User: The target is dihydropteridine reductase, with this sequence: MAATDAQKVIVYGGKGALGSACVQYFKAKHWWVASIDLSANEEANANVTVKMTESFTEQANQVTADVGDLLGEEKVDAIFCVAGGWAGGSAKAKTLFKNADLMWKQSVWTSTICSHLATKHLREGGLLTLAGAKAALGPTAGCIGYGMAKASVHQLCQSLSAPNSGLPPGSAAVAILPVTLDTPMNRKFMPDADVSCWTPLEYITELFYKWTTGESRPPSGTLMQLVTADGKTEATPML

The starting minibinder is: MSEEFEAALDAETEKVKEKYEKYGKSPERLKILIEIAAKKFMKEHGLDPDNEDDYNEVFAEFSDRMFEWIAER

Computed backbone of the complex, before any changes:
């Protein structure tokens, strides 16, 4: 067997709570980790900084070029798209347009770029994860922009599983659909909250590791609900 | 909706505003604050938080009140 290069992952959203947990987890496993975000994660081996722009095409081209400069012809074992955010508002909200636009940029732009990166840099048999939301499996009347963006990510995940989607042979796209994440900042600022229904970041990073290394990986196109109750997290596919 | 129900929503919204200001105005934390407020409010008023339609209605009431207030500042 030829000597294996260090195993590699890209974390899109590597400065967020889940993203930084992914960077730390895979670094602790002695993997090479690239972070893609608005600012560098100093714990990552490499960083690509996303330039803020109102043009999706300009941002997508800038990130694609910079990842190409970083990796050349090299491939990664996984791409974790964990970028995203939340903003509220019903159809009558004064902020509807601003928040819908923001939700689209934070979830749909990022996921679409990661899909394209996967066509160039994901190895055969590799894993792309996307960030959905369990709430977007139904109506989100109080956060319409969020619901539309996350439902679009779900549709993208399913589209990538179809033949001729452009993903490398044997690769898979899997979306996680969490409810509420257990983060240090949320604990710090909500010390009286009941955290028994918050999903641990460690659960997700371990799940990504298992799926990346081929252990119990769901079929491509799977929307994996992550629901925590009484301190116990369950992963349930919805396909 | 009764004037009593509206007043109760308004009163709980003021508590959410105070926590939002205290917690650094984070969108992700605001979502959690609204979720908590909605479930608490439903329990106090005899509504089932596991009823998705009722939960979504109450969540929307808090979300719109919060974002209207944010937009006015």
């Amino acid at each position: 067997m030829a000597a294996t290069d260090a195993q590699k992952v890209i974390v899109y959203g590597g400065k967020g709570a889940l993203g930084s947990a992914c960077v730390q987890y895979f670094k602790a496993k002695h993997w090479w980790v690239a972070s893609i975000d608005l600012s560098a994660n100093e714990e990552a081996n490499a960083n690509v900084t996303v330039k803020m722009t109102e043009s999706f095409t300009e941002q997508a081209n800038q990130v694609t070029a910079d990842v190409g400069d970083l990796l050349g012809e090299e491939k990664v074992d996984a791409i974790f798209c964990v970028a995203g955010g939340w903003a509220g508002g019903s159809a009558k909200a004064k902020t509807l347009f601003k928040n819908a636009d923001l939700m689209w940029k934070q979830s749909v732009w990022t996921s679409t770029i990661c899909s394209h990166l996967a066509t160039k840099h994901l190895r055969e048999g590799g894993l792309l994860t996307l960030a959905g939301a369990k709430a977007a499996l139904g109506p989100t009347a109080g956060c319409i922009g969020y619901g539309m963006a996350k439902a679009s990510v779900h549709q993208l995940c399913q589209s990538l599983s179809a033949p001729n989607s452009g993903l490398p042979p044997g690769s898979a796209a899997v979306a996680i659909l969490p409810v509420t994440l257990d983060t240090p900042m949320n604990r710090k600022f909500m010390p009286d909250a009941d955290v028994s229904c918050w999903t641990p970041l460690e659960y997700i990073t371990e799940l990504f590791y298992k799926w990346t290394t081929g252990e119990s990986r769901p079929p491509s196109g799977t929307l994996m609900q992550l629901v925590t109750a009484d301190g116990k997290t369950e992963a349930t596919p919805m396909l | 909706m009764s004037e009593e129900f509206e007043a109760a929503l308004d009163a709980e919204t003021e508590k959410v505003k105070e926590k939002y200001e205290k917690y650094g105005k984070s969108p992700e934390r605001l979502k959690i604050l609204i979720e908590i407020a909605a479930k608490k409010f439903m329990k106090e008023h005899g509504l089932d938080p596991d009823n998705e339609d009722d939960y979504n209605e109450v969540f929307a009431e808090f979300s719109d009140r919060m974002f209207e207030w944010i937009a006015e500042r």

All structures and binding outcomes here come from computation rather than measurement. What does Tyr23Glu/Ala71Gly do to the binder?

Advisor: Computed binding goes down, so the starting design remains the current lead. Tyr23, in the binder's first helix, rests against target Phe189 and Met190 and hydrogen-bonds to the Phe189 backbone. Glutamate keeps only the Phe189 packing and brings charge to a hydrophobic patch. Position 71 just grazes target Thr95 either way, but glycine may loosen the third helix, so either mutation could be responsible.

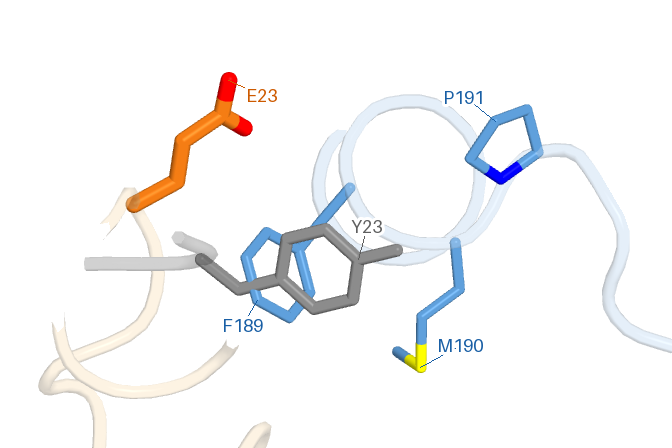
Tyr23Glu is shown with the old side chain gray, the new one orange, and target Phe189, Met190 and Pro191 blue. These views use one predicted model apiece and draw its polar contacts as dashes; a bond that most other predictions lack is treated as absent in the text.

User: What about Lys31His/Glu35Phe?

Advisor: The predicted effect is strongly negative. In the binder's second helix, Lys31 lies against target Trp86 and hydrogen-bonds to the Val179 backbone, while Glu35 hydrogen-bonds to target Thr180. The mutant cannot be placed reliably on the target. Rigid rings may be poor substitutes for these flexible polar side chains, and phenylalanine cannot make glutamate's hydrogen bond.

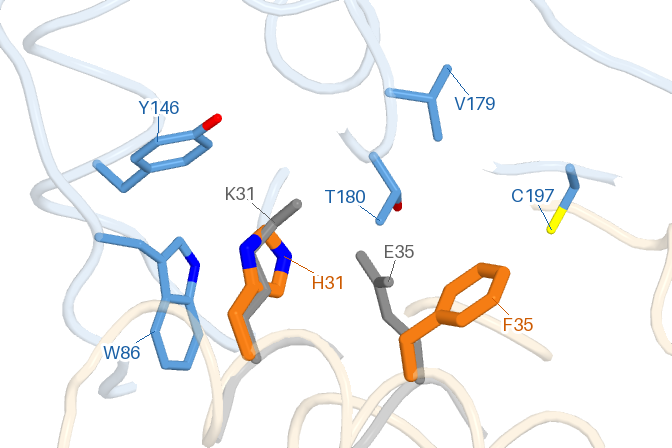
Lys31His/Glu35Phe is shown with target Trp86, Val179 and Thr180.

User: How does Arg29Ile/Phe67Pro fare?

Advisor: Computed binding falls sharply, and no dependable bound arrangement emerges. In the current lead, Arg29 in the second helix meets target Asn186, Phe189 and Met190, while Phe67 in the third covers target Trp86, Ala87 and Gly88. Proline probably disrupts that helix, though its effect cannot be separated from isoleucine's.

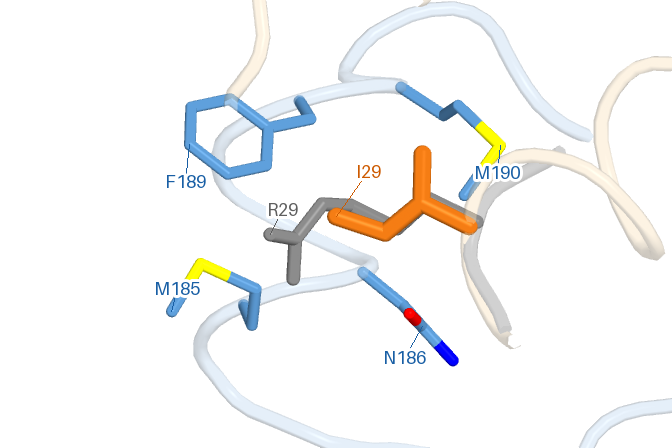
Arg29Ile is shown with target Met185, Asn186, Phe189 and Met190.

User: And Tyr23Leu?

Advisor: The predicted effect is negative. Leucine still touches target Phe189 but gives up tyrosine's backbone hydrogen bond and its contact with target Met190. Being hydrophobic is apparently not enough at this position.

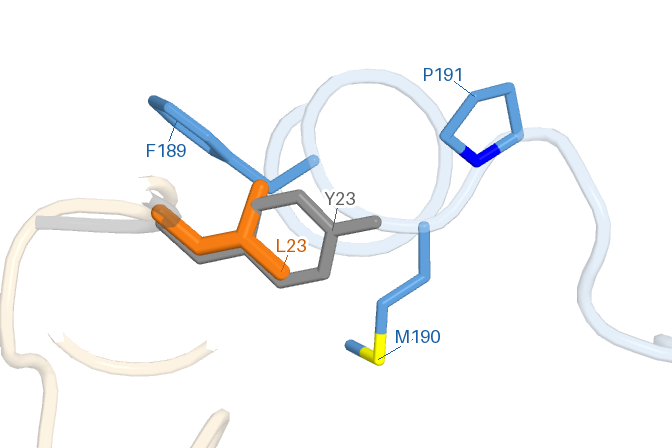
Tyr23Leu appears beside target Phe189, Met190 and Pro191.

User: And Tyr23Ala?

Advisor: Computed binding goes up, and this mutant becomes the current lead. Alanine retains only the contact with target Phe189, just as leucine and glutamate do, so the contacts do not explain the gain. Perhaps a small side chain lets the binder settle more comfortably against that ring.

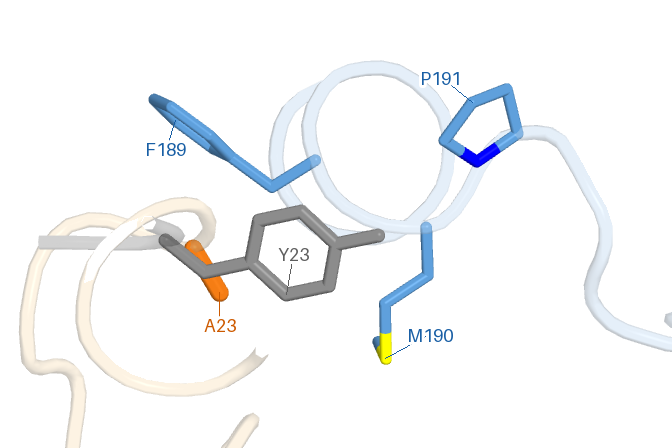
Tyr23Ala appears beside target Phe189, Met190 and Pro191.

User: What happens with Leu33Met?

Advisor: Computed binding is essentially unchanged, so Leu33 stays. Both side chains reach from the second helix to target Met190, suggesting that either similarly sized hydrophobic residue can serve.

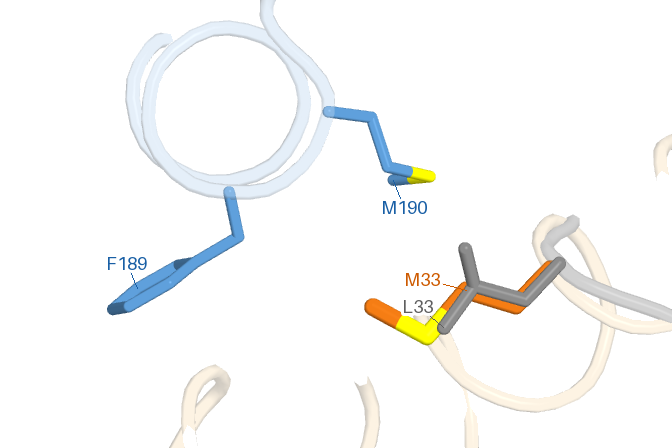
Leu33Met is shown with target Phe189 and Met190.

User: What does Pro27Leu/Ser63Phe do?

Advisor: It has a large negative predicted effect and leaves the binder's placement uncertain. Ser63, in the third helix, sits against target Gly142 and hydrogen-bonds to the backbones of Gly89 and Gly142. Phenylalanine lacks the hydroxyl and is probably too bulky to fit between those loops. Binder Pro27 only brushes target Trp86, but its replacement may also contribute.

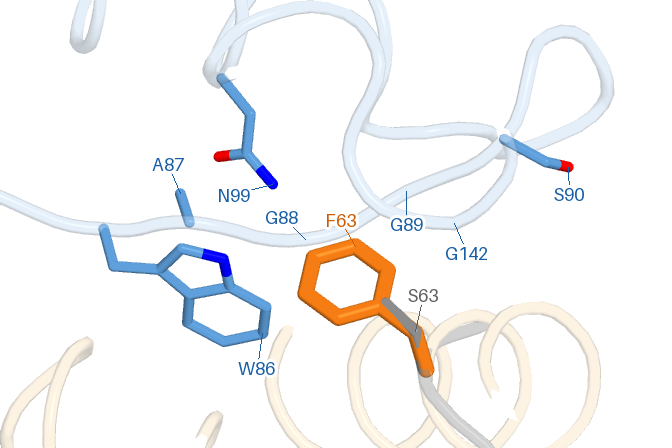
Ser63Phe is laid onto the earlier design's pose, with target Trp86, Gly89, Ser90 and Gly142.

User: What about Ile32Val/Phe67Gln?

Advisor: The predicted effect is positive, and both mutations enter the current lead. Val32, in the second helix, keeps isoleucine's contacts with target Thr180 and Met190 and adds Trp198. Gln67 gives up phenylalanine's contacts with target Trp86 and Ala87, stays against Gly88, and hydrogen-bonds to Thr95 and Asn99, polar partners that suit an amide. Elsewhere, binder Glu35 regains its hydrogen bond to target Thr180, and binder Ile36 meets target Met190. Neither mutation can be credited alone.

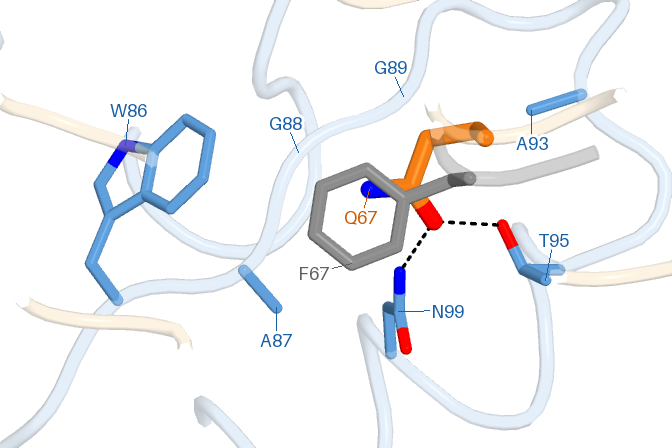
Phe67Gln is shown with target Trp86, Gly88, Thr95 and Asn99.

User: How does Ala23Tyr/Pro27Asp compare?

Advisor: Computed binding goes down steeply. The restored tyrosine touches target Phe189, as alanine does, without recovering its original hydrogen bond. Asp27, like proline, only skims target Trp86, and binder Arg29 loses a hydrogen bond it makes to target Asn186 in the current lead. Bulk at 23 or charge at 27 might shift the helices, but these modest contact changes do not fully explain the drop.

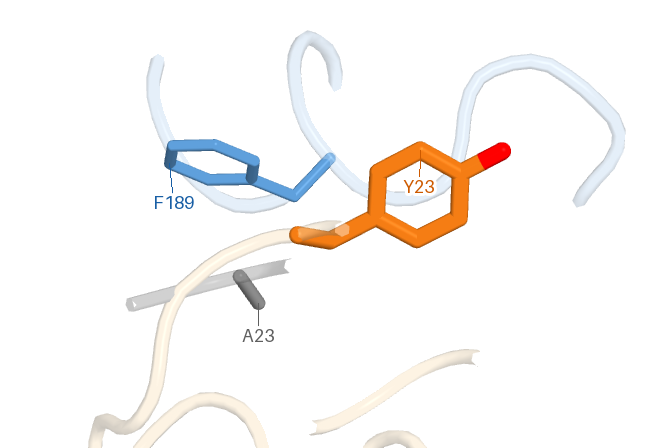
Ala23Tyr appears beside target Phe189.

User: And Glu52Asp/Gln67Ile?

Advisor: The predicted effect is negative. Isoleucine stays against target Gly88 but cannot make glutamine's hydrogen bonds to Thr95 and Asn99, a plausible cause. However, shortening binder Glu52 also removes a marginal contact with target Lys134, and binder Arg29 loses its bond to target Asn186. A new contact between binder Ile34 and target Trp86 evidently does not compensate.

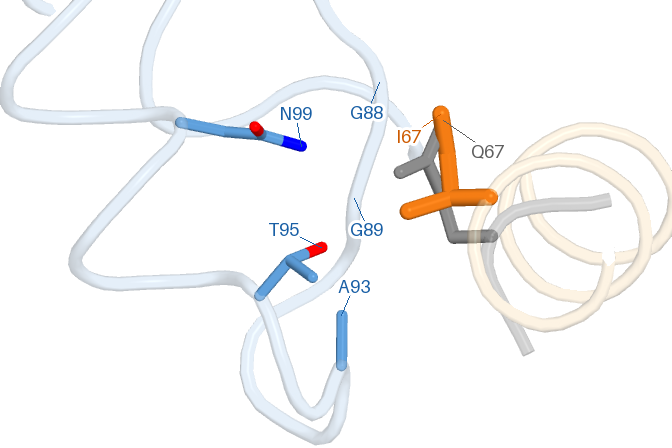
Gln67Ile is shown with target Gly88, Thr95 and Asn99.

User: What does Arg29Leu do?

Advisor: Computed binding holds about level, and the current lead keeps arginine. Leucine preserves the packing against target Met185, Asn186 and Phe189 while losing the Met190 contact and the hydrogen bond to Asn186. This suggests that arginine's nonpolar stem does much of the work and its charge is dispensable.

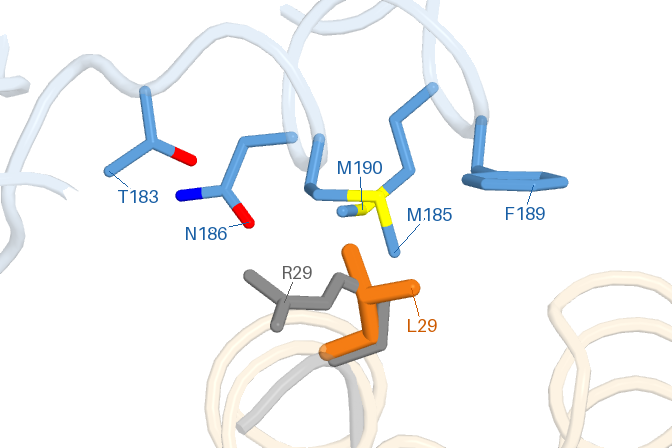
Arg29Leu is shown with target Met185, Asn186, Phe189 and Met190.

User: What happens with Leu30Gly/Val32Gln?

Advisor: The predicted effect is strongly negative, with no trustworthy model of the complex. Glycine removes the side chain that binder Leu30 lays against target Trp86 and may destabilize the second helix. Glutamine puts a longer, polar group where valine fits among target Thr180, Met190 and Trp198. Either could spoil this largely hydrophobic packing.

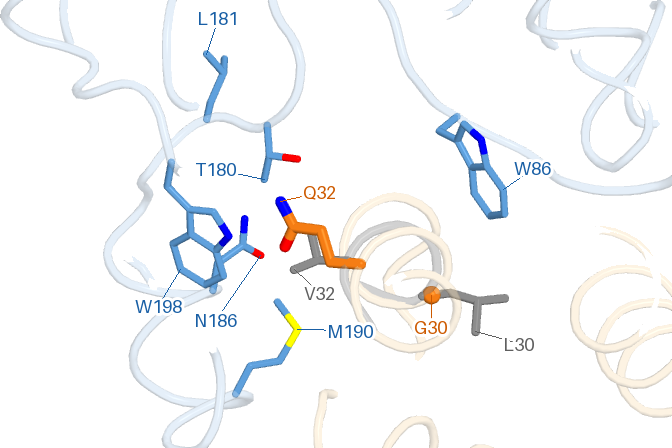
Leu30Gly/Val32Gln is shown with target Trp86, Thr180, Met190 and Trp198.

User: How does Pro27Gly/Arg29Leu fare?

Advisor: Computed binding goes up, making this mutant the current lead. Leu29 lacks arginine's hydrogen bond but here covers target Met185, Asn186, Phe189 and Met190. Binder Val32 gains contact with target Asn186, and binder Ile34 with target Trp86. Since Arg29Leu alone is neutral, Pro27Gly appears to make the difference, by itself or together with leucine. Glycine hardly reaches target Trp86, much like proline, so it may act by letting the start of the second helix adjust.

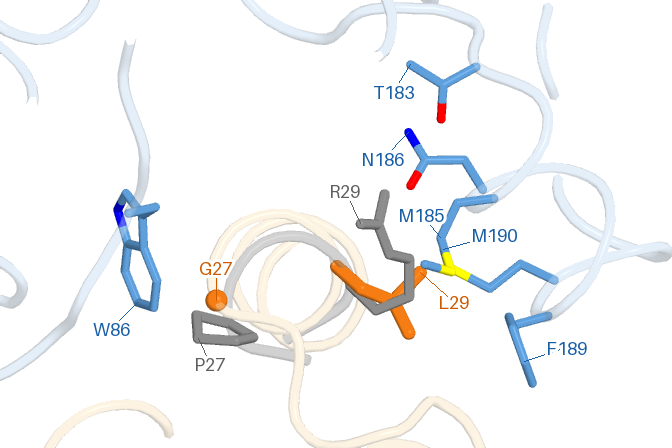
Pro27Gly/Arg29Leu is shown with target Trp86, Met185, Asn186, Phe189 and Met190.

User: What about Leu30Glu?

Advisor: The predicted effect is neutral, so Leu30 stays. Glutamate also lies against target Trp86, presumably through its methylene groups, and binder Phe59 picks up a contact with target Gly142. Position 30 seems to tolerate charge when the side chain can still cover the ring.

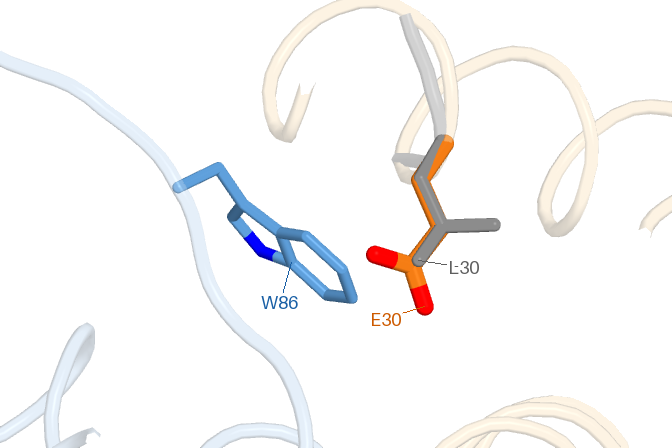
Leu30Glu appears beside target Trp86.

User: And Lys22Glu/Lys31Met?

Advisor: Computed binding hardly moves, and neither mutation is kept. Met31 preserves lysine's packing against target Trp86 but loses the hydrogen bond to the Val179 backbone. In the binder's first helix, Glu22 makes fuller contact with target Phe189 than lysine does. Either the lost bond matters little or the two changes offset each other.

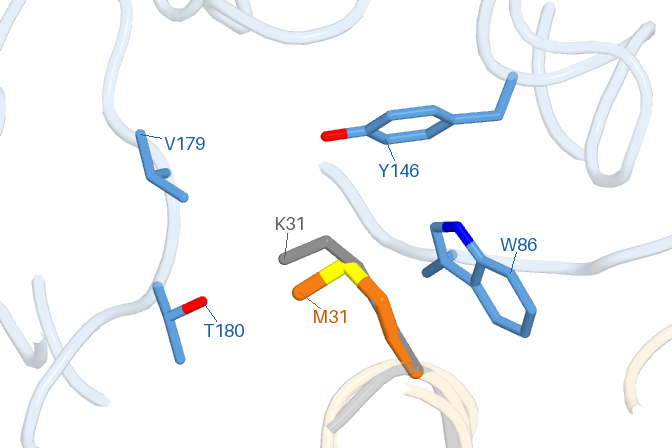
Lys31Met is shown with target Trp86, Tyr146, Val179 and Thr180.

User: What does Val32Thr/Asn56Gln do?

Advisor: There is no appreciable predicted effect, and the current lead stands. Threonine, shaped much like valine, keeps the contacts with target Thr180, Asn186, Met190 and Trp198 and adds a hydrogen bond to Asn186. That bond may only repay the cost of taking a hydroxyl out of water. In the third helix, Asn56 grazes target Pro139, and glutamine extends this faint contact to Thr140 and Ala141.

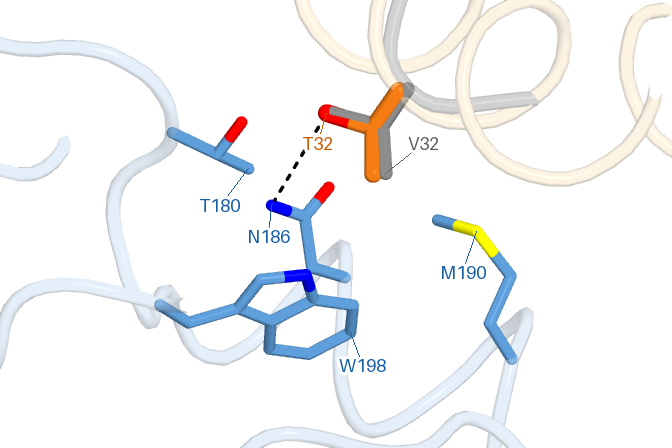
Val32Thr is shown with target Thr180, Asn186, Met190 and Trp198.

User: How does Lys22Val/Ala23Tyr compare?

Advisor: Computed binding goes down. Val22 loses lysine's light touch on target Phe189, and Tyr23 finds no partner beyond the Phe189 that alanine already meets. Binder Val32 also loses contact with target Asn186, and binder Gln67 loses its bond to target Thr95. This fits a preference for a small residue at 23, although valine, a weak helix former, may share the blame.

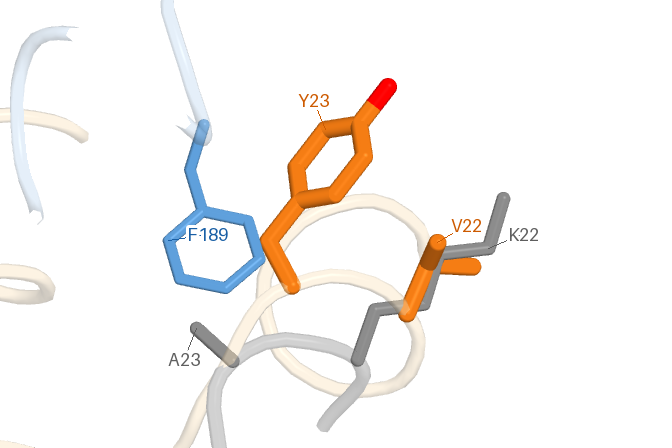
Lys22Val/Ala23Tyr appears beside target Phe189.

User: What happens with Ser63Thr?

Advisor: The predicted effect is large and negative, so serine stays. Threonine leans against target Trp86 and Gly88 instead of Gly142 and loses serine's hydrogen bonds to the Gly89 and Gly142 backbones. Binder Asp64 stops packing against target Ser90, and binder Gln67 trades its bonds to target Thr95 and Asn99 for one to the Gly88 backbone. The site seems so tight that an extra methyl group displaces this stretch of the third helix.

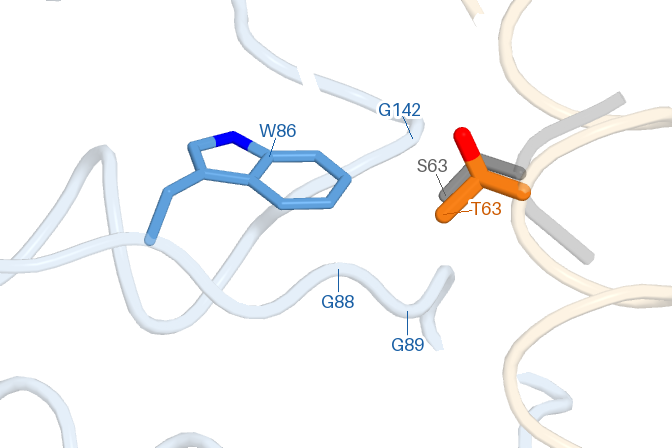
Ser63Thr is shown with target Trp86, Gly88, Gly89 and Gly142.

User: Which design is best overall?

Advisor: It is the current lead, carrying Tyr23Ala/Pro27Gly/Arg29Leu/Ile32Val/Phe67Gln. Its computed binding is far above that of the starting design, and its interface is predicted with confidence.

Its sequence is: MSEEFEAALDAETEKVKEKYEKAGKSGELLKVLIEIAAKKFMKEHGLDPDNEDDYNEVFAEFSDRMQEWIAER

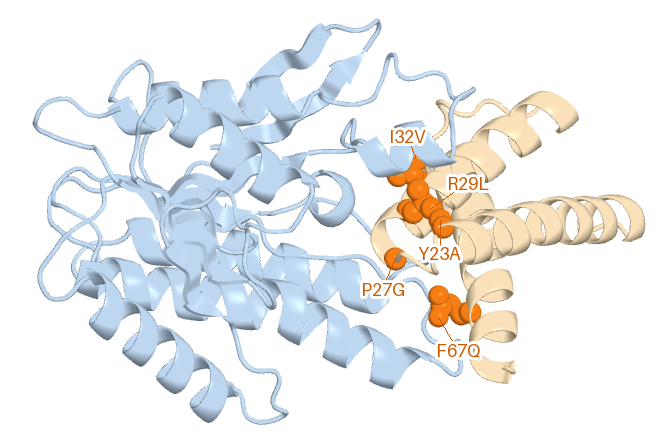
The whole final complex is shown with the target pale blue, the binder pale orange, and side chains that differ from the start as orange spheres.

User: What does this target want from a binder?

Advisor: The predictions favor a second helix that offers mostly nonpolar surface to two target patches. Binder Leu29, Val32, Leu33 and Ile36 gather around target Met190, with Leu29 also reaching Phe189 and Val32 reaching Trp198. Binder Leu30, Lys31 and Ile34 cover target Trp86, while binder Lys31 and Glu35 hydrogen-bond to target Val179 and Thr180. Substitutions that preserve this packing tend to be tolerated, and a compact, branched side chain suits position 32. Nearby, the predictions prefer alanine at 23 and, alongside Leu29, glycine at 27.

On the third helix they favor closely fitted polar groups: serine at 63 for the backbones of target Gly89 and Gly142, and glutamine at 67 for target Thr95 and Asn99. Binder Asp64 also bonds to target Ser90, though no mutant tests it.

They disfavor added bulk at 63, even a methyl group, and larger residues at 23. On the less certain evidence of paired mutations, they also argue against rings at 31 and 35, glycine at 30, glutamine at 32, aspartate at 27, and proline or isoleucine at 67.